Minibinder designs against Parvularcula MraZ

The starting design was a 66-residue minibinder with two helices, lying against strands and loops of the transcriptional regulator MraZ from Parvularcula. No binding measurements went into this account, and every structure and outcome in it is a prediction.

Target sequence: MATVEGQVTERGDLRAAARFTGRFPGKLDTKSRVVIPTEFRQQLVAPEVYAFPSLTEDVLQLGTAEMLADLLEAIAGQDVYDEDRWLIEEEITAGVLRLAIDETGRVSLPKNLREHAKLSGPVGFAGRGRHFILADAAWLEARRLKARQAAGRHAETLRARSLPSVQSGRKS

Starting binder sequence: SRKEELERELKITEAEIDAVEDEINAIQESGDKSPENEARLEELFAILKVLFPIEKKLDEMIEALQ

Structure prediction before any mutation:
């Protein structure tokens, strides 16, 4: 029974927003190009992607114009009188580059982006929901291991407070 | 030979793509968002829309000869 008077039901919510999930290996070729994973290209509305250097990590952040809006909105959730907030917003806005995607799904990475993420060969892509990242392959693996360690700590904390335990997949 | 002719055409197309991308990078990295630069960027992206299919077709034709 789903009929509720006054309820607004819009069916475009999940299909209106790009979703980037999964982890995919890649390679920076000798002409400084990478292939955007097919799974991520399917979420783009045009043969282009917007990219900027992460302010806190040695990764590139990639996505649509919505990626920038989502990031700026997240920053806006901070104290509005902080001068660092305005400097951060300015740096992000100035650093965004529009990159064309060719017929085989490749983008050419400008030198400043390659240098920021220290890209020289093996790379990887990881989805982060409304955007995705491109990073050195070793960086991504180290980040994955850190995430597993953090999940273990949260499982221990939840168990200690008498909540249902998360699954402990310590061994594979 | 036909393969050599296609490879020469591909090198020309690749050089054109490289030049267009170099100009795009220069404009975007300058940070100058004047109306003139924005219009030039749109023109350059439109040129890539023409060149990318040509490059792909040449690649396919050369591969078919191997």
């Amino acid at each position: 029974m789903a009929t509720v008077e006054g309820q607004v039901t819009e069916r475009g919510d999940l299909r209106a927003a790009a979703r980037f999930t999964g982890r995919f290996p890649g390679k920076l070729d000798t002409k400084s190009r990478v292939v955007i994973p097919t799974e991520f290209r399917q979420q783009l509305v045009a043969p282009e992607v917007y990219a900027f250097p992460s302010l806190t990590e040695d990764v590139l952040q990639l996505g649509t114009a919505e990626m920038l809006a989502d990031l700026l909105e997240a920053i806006a959730g901070q104290d509005v009188y902080d001068e660092d907030r305005w400097l951060i917003e300015e740096e992000i806005t100035a650093g965004v580059l529009r990159l064309a995607i060719d017929e085989t799904g490749r983008v050419s990475l400008p030198k400043n982006l390659r240098e920021h993420a220290k890209l020289s060969g093996p790379v990887g892509f990881a989805g982060r929901g409304r955007h995705f990242i491109l990073a050195d392959a070793a960086w991504l693996e180290a980040r994955r291991l850190k995430a597993r360690q953090a999940a273990g700590r949260h499982a221990e904390t939840l168990r200690a407070r008498s909540l249902p335990s998360v699954q402990s997949g310590r061994k594979s | 030979s036909r393969k050599e002719e296609l490879e020469r055409e591909l090198k020309i197309t690749e050089a054109e793509i490289d030049a267009v991308e170099d100009e795009i990078n220069a404009i975007q990295e300058s940070g100058d968002k004047s109306p003139e630069n924005e219009a030039r960027l749109e023109e350059l992206f439109a040129i890539l829309k023409v060149l990318f299919p040509i490059e792909k077709k040449l690649d396919e034709m050369i591969e078919a000869l191997q």

On the binder's first helix, Asp18 formed a salt bridge with target Lys31 and Asn25 rested on target Pro110. Binder Gln28 lay against target Leu97 and Arg98 and hydrogen-bonded to the Arg98 backbone. On the second helix, Glu42 paired with target Arg98, Phe45 covered target Arg98 and Ala100, and Phe52 lay along target Ala100, Ile101 and Asp102. Binder Pro53 and Lys56 touched target Glu103, while Glu55 paired with target Arg106 close to the like-charged Asp102. Each design was made by swapping binder residues in the best one so far, called the reference.

Q28T+E29A+F52L seemed to hurt predicted binding badly. The design had no reliable placement on the target, so its new contacts were unknown. Threonine and leucine are smaller than the residues they replaced, and may have fallen short of the target's Arg98 backbone and Ala100 region. Binder Glu29 had made only glancing contacts. The starting design remained the reference.

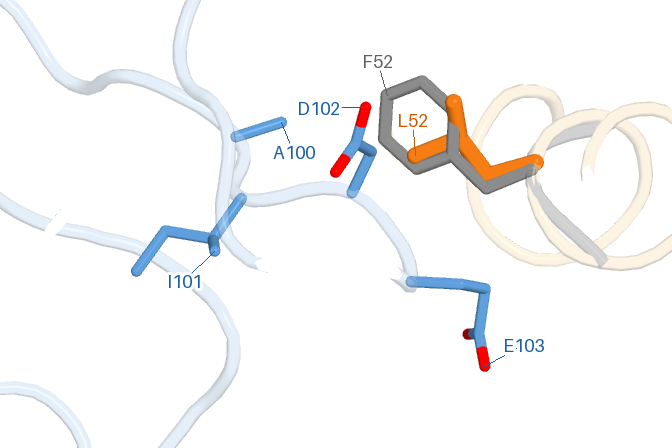
F52L overlaid on the earlier design's pose near target Ala100 to Glu103, with the old side chain gray, the new one orange and target residues blue. Dashes in these pictures mark polar contacts in a single prediction; the description keeps to bonds found in a majority of the models.

With E42D+F45W, computed binding came out far weaker than for the reference, and no dependable pose emerged. Both original residues had engaged target Arg98. The shorter aspartate may have missed the salt bridge, or tryptophan may have been too bulky for the space over target Arg98 and Ala100.

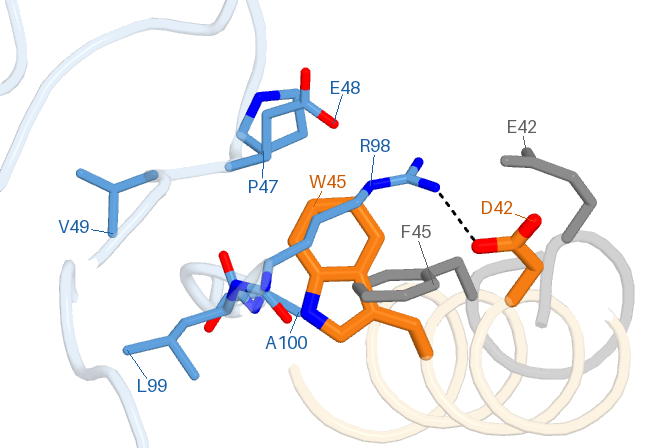
F45W and E42D with target Pro47 to Val49 and Arg98 to Ala100.

Judged against the reference, the N25E+F45R variant's predicted hold was much looser, and its position was uncertain. The swaps put a negative charge where the binder had rested on target Pro110, and a positive one beside target Arg98. Repulsion between the arginines was a plausible cause, though the swaps could not be separated.

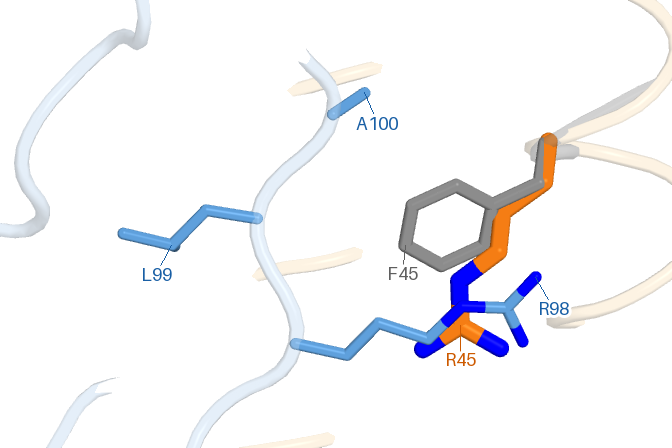
F45R superimposed on the earlier design's pose, with target Arg98, Leu99 and Ala100.

With E21D+N25H, the binder's modelled hold loosened. Binder Asp21 grazed target Ser108 as the glutamate had, and His25 sat on target Pro110 as the asparagine had. The contacts did not explain the loss.

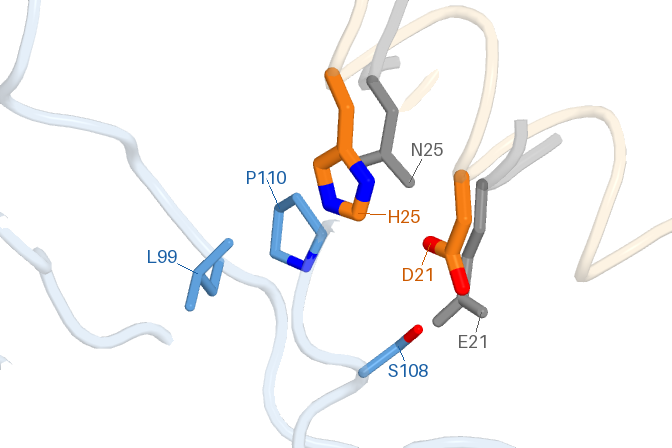
N25H and E21D with target Leu99, Ser108 and Pro110.

E21A+E29N+K56H appeared to do great harm to predicted binding, leaving no trustworthy pose. Both binder glutamates had only skimmed the target, whereas Lys56 had lain against Glu103 in a target loop. Histidine is shorter than lysine and mostly uncharged, so it may have suited that acidic neighbour less well, but any of the swaps could have contributed.

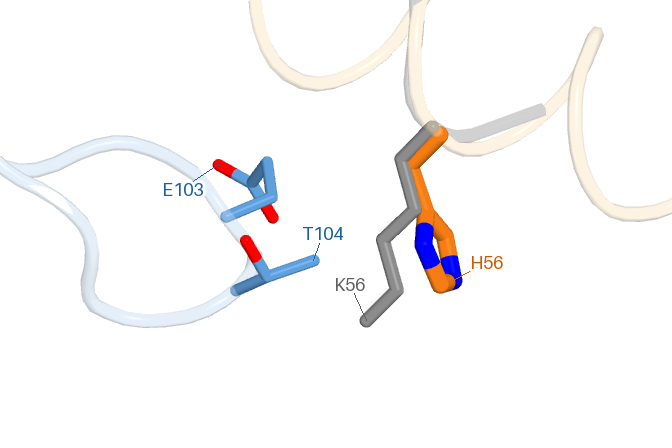
K56H placed on the earlier design's pose beside target Glu103 and Thr104.

With K56Y, predicted binding came out stronger than for the reference. The lysine on the second helix had packed against target Glu103 alone, and the tyrosine kept that contact while also reaching Thr104. A broad, flat ring probably covered this loop better, and a positive charge was evidently not required. This design became the reference.

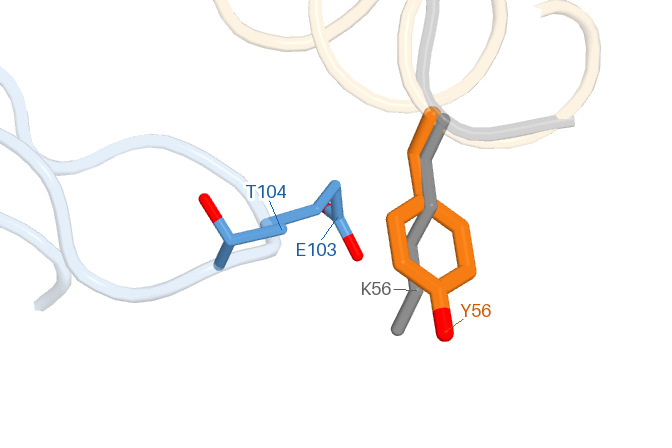
K56Y beside target Glu103 and Thr104.

Against that reference, the F52Y variant's computed hold was looser. Binder Tyr52 still lay on target Ile101 and Asp102 but lost the contact with Ala100. The added hydroxyl may have shifted the ring away from that small nonpolar side chain. The binder kept Phe52.

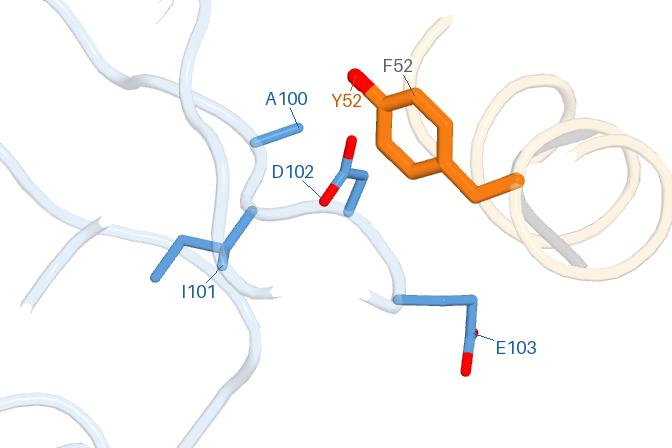
F52Y with target Ala100, Ile101, Asp102 and Glu103.

With E14D+E29M+E60Q, the binder's predicted hold tightened. On the first helix, Glu14 had hardly reached target Lys31, but Asp14 formed a salt bridge with it. Binder Met29 settled against target Asn112, which the glutamate had only brushed, perhaps because a flexible, uncharged side chain is easier to bury. Position 60 had no lasting target contact either way. Either new contact could have accounted for the gain, and all three swaps passed into the new reference.

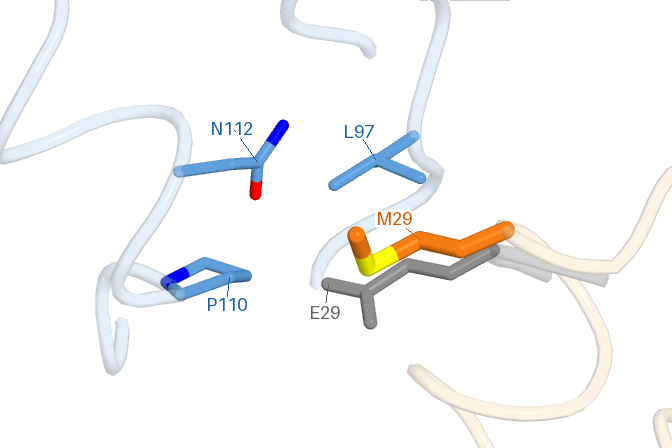
E29M with target Leu97, Pro110 and Asn112.

F45V+E55T seemed to damage computed binding severely, and the binder could not be placed with confidence. In the reference, binder Glu55 formed salt bridges with target Arg33 and Arg106, which a short, neutral threonine cannot do. Valine also offered much less surface than phenylalanine to cover target Arg98 and Ala100. Either loss might have been enough.

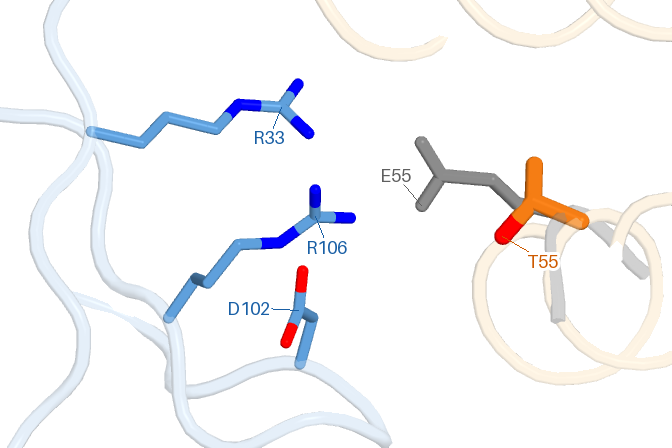
E55T overlaid on the earlier design's pose, with target Arg33, Asp102 and Arg106.

With Q28Y+F52M+P53I, predicted binding came out far weaker than for the reference, with no reliable pose. The swaps put a large ring against the target's Leu97 and Arg98 strand, removed the ring lying along Ala100 to Asp102, and replaced the proline next to Glu103. Losing that proline could also have changed the shape of the binder's second helix.

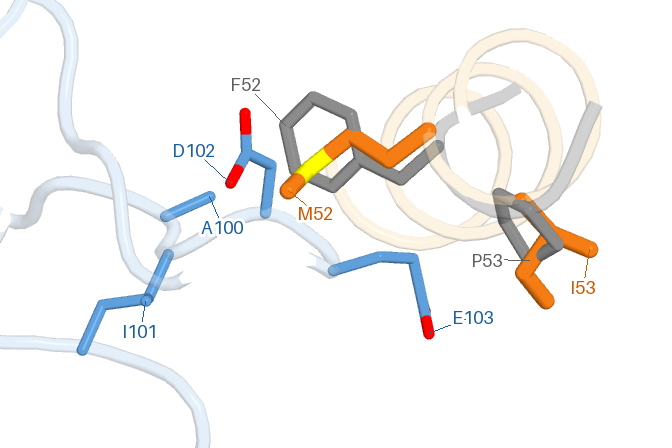
F52M and P53I superimposed on the earlier design's pose near target Ala100 to Glu103.

Relative to the reference, the R2E+N25Q+F52Y variant's modelled hold was looser. Binder position 2 stayed clear of the target, and Gln25 kept the contact with target Pro110. Elsewhere, binder Glu21 gained a hydrogen bond to target Ser108 and Met29 reached target Leu97. Binder Tyr52 again lost target Ala100, and its earlier showing as a lone swap made it the likeliest cause.

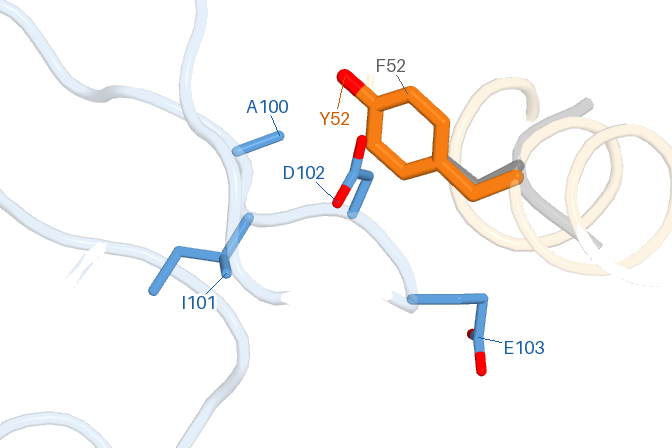
F52Y with the target stretch from Ala100 to Glu103.

With I17Y+Q28S+F52K, the binder's predicted hold loosened sharply, and its placement became uncertain. Binder Ile17 had only grazed target Arg33, and tyrosine added bulk there. Serine was probably too short to reproduce the binder's hydrogen bond to the target Arg98 backbone, while lysine brought a charge to the nonpolar Ala100 and Ile101. No one swap could be singled out.

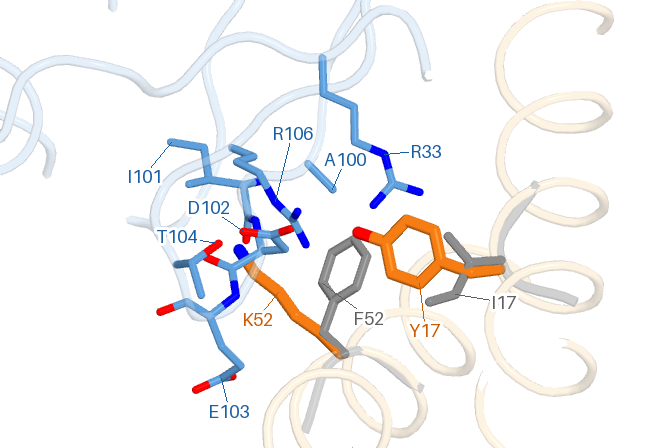
F52K and I17Y placed on the earlier design's pose, with target Arg33, Ala100 to Thr104 and Arg106.

F45Y appeared to hurt predicted binding greatly. Binder Tyr45 still covered target Arg98 and Ala100 and even added a hydrogen bond to the Arg98 backbone, so the contacts did not account for the drop. The hydroxyl may have been costly to bury, or may have crowded the stretch of backbone that binder Gln28 also used. Together with the designs carrying tryptophan, arginine or valine here, this suggested a site closely matched to phenylalanine.

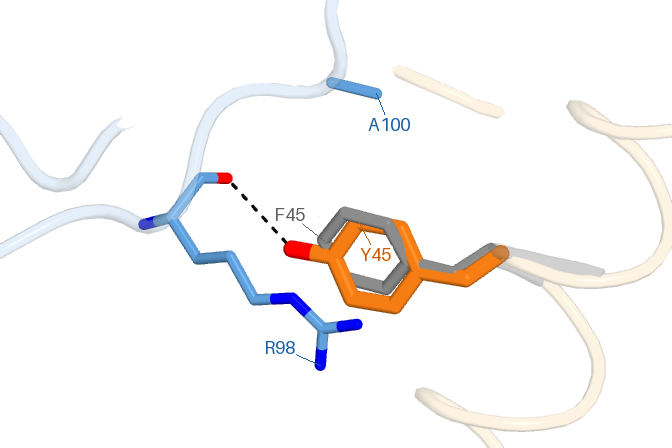
F45Y against target Arg98 and Ala100.

With Q28K+E42M, computed binding came out much weaker than for the reference, and no credible pose was found. Methionine could not keep the binder's salt bridge to target Arg98, and lysine put a positive charge next to that same arginine. Together they probably turned a local attraction into repulsion.

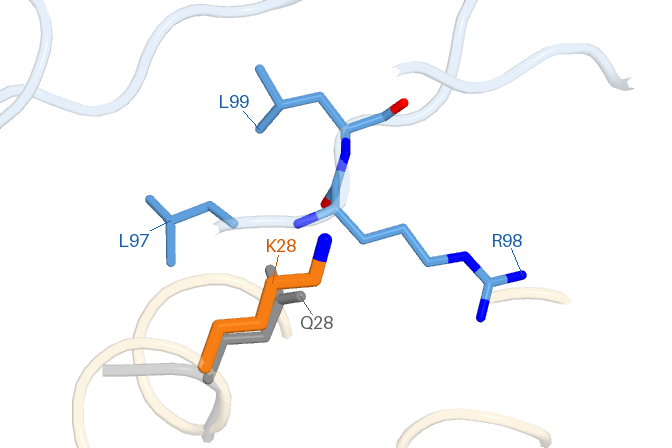
Q28K overlaid on the earlier design's pose, with target Leu97, Arg98 and Leu99.

Judged against the reference, the E21H+D59E variant's predicted hold was firmer. On the first helix, His21 packed against target Ser108, where the glutamate had only skimmed Ser108 and Arg33. On the second, Asp59 had made no lasting contact, but Glu59 formed a salt bridge with target Arg106, presumably thanks to its extra methylene. The gain could not be divided between the swaps, and both were carried into the new reference.

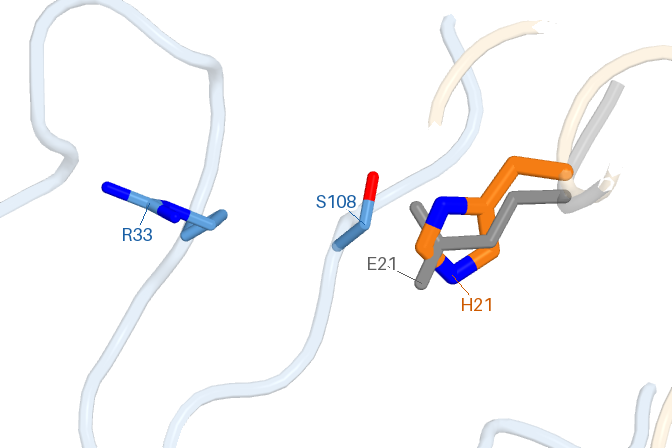
E21H with target Arg33 and Ser108.

With N25A+E59S, the binder's modelled hold loosened. Binder Ala25 still touched target Pro110, but Ser59 lost the salt bridge to target Arg106. Binder Asp18 regained its pairing with target Lys31, which did not make up the difference. The result fitted a useful role for Glu59, although the smaller residue at position 25 may also have cost something.

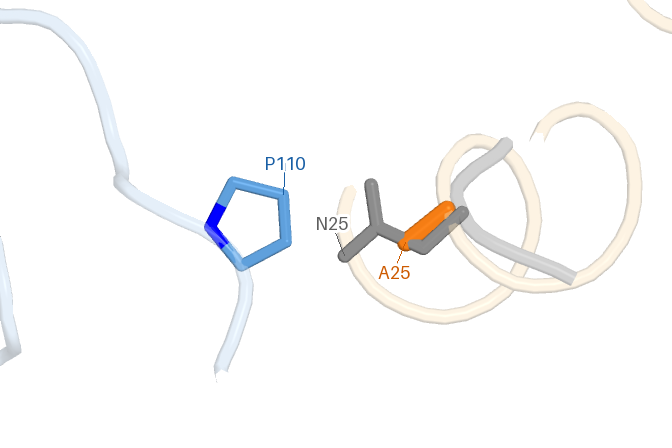
N25A against target Pro110.

Q28Y seemed to hurt predicted binding. Binder Tyr28 kept the contact with target Leu97 and the hydrogen bond to the Arg98 backbone, but no longer packed against Arg98. Binder Phe45 picked up a contact with target Leu99. The rigid ring probably followed this strand less closely than glutamine did. The loss was smaller than with Q28Y+F52M+P53I, which suggested that the second-helix swaps had added to the harm in that design.

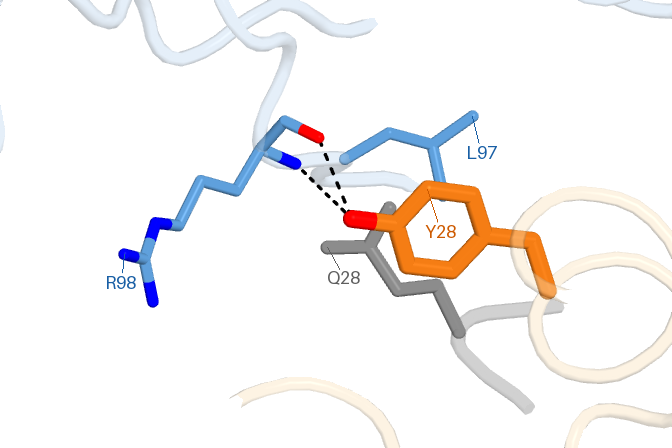
Q28Y with target Leu97 and Arg98.

The best design overall carried E14D+E21H+E29M+K56Y+D59E+E60Q. It was predicted to bind far better than the starting design, and its interface was modelled with confidence.

Final binder sequence: SRKEELERELKITDAEIDAVHDEINAIQMSGDKSPENEARLEELFAILKVLFPIEYKLEQMIEALQ

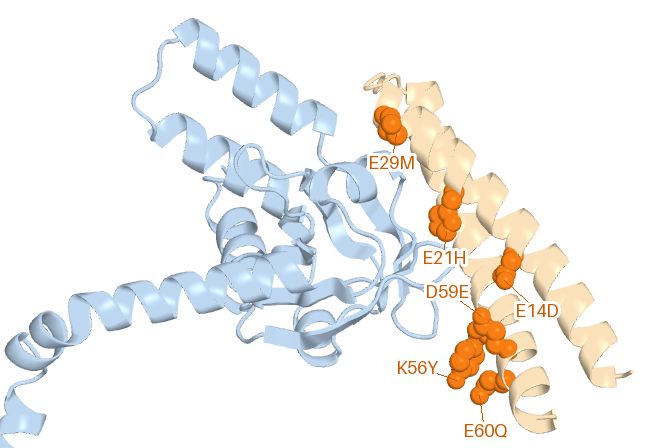
The whole final complex, with the target pale blue, the binder pale orange and the side chains that differ from the start as orange spheres.

The predictions favored a binder that kept its grip on the target from Leu97 to Asp102. That meant glutamine at binder position 28 for the Arg98 backbone, glutamate at 42 for the Arg98 charge, and phenylalanines at 45 and 52 around Ala100. Around this core they favored tyrosine at 56 over target Glu103 and Thr104, the clearest gain from a lone swap. With evidence only from combined swaps, they also favored glutamates at 55 and 59 facing target Arg106, aspartate at 14 for Lys31, histidine at 21 on Ser108, asparagine at 25 on Pro110 and methionine at 29 against Asn112.

The clearest things to avoid were tyrosines at binder positions 28, 45 and 52, each of which weakened predicted binding on its own. Designs that put a positive charge near target Arg98, shortened or removed the acids facing the target's arginines, or replaced either phenylalanine with a nonaromatic residue also fared poorly, though always alongside other swaps.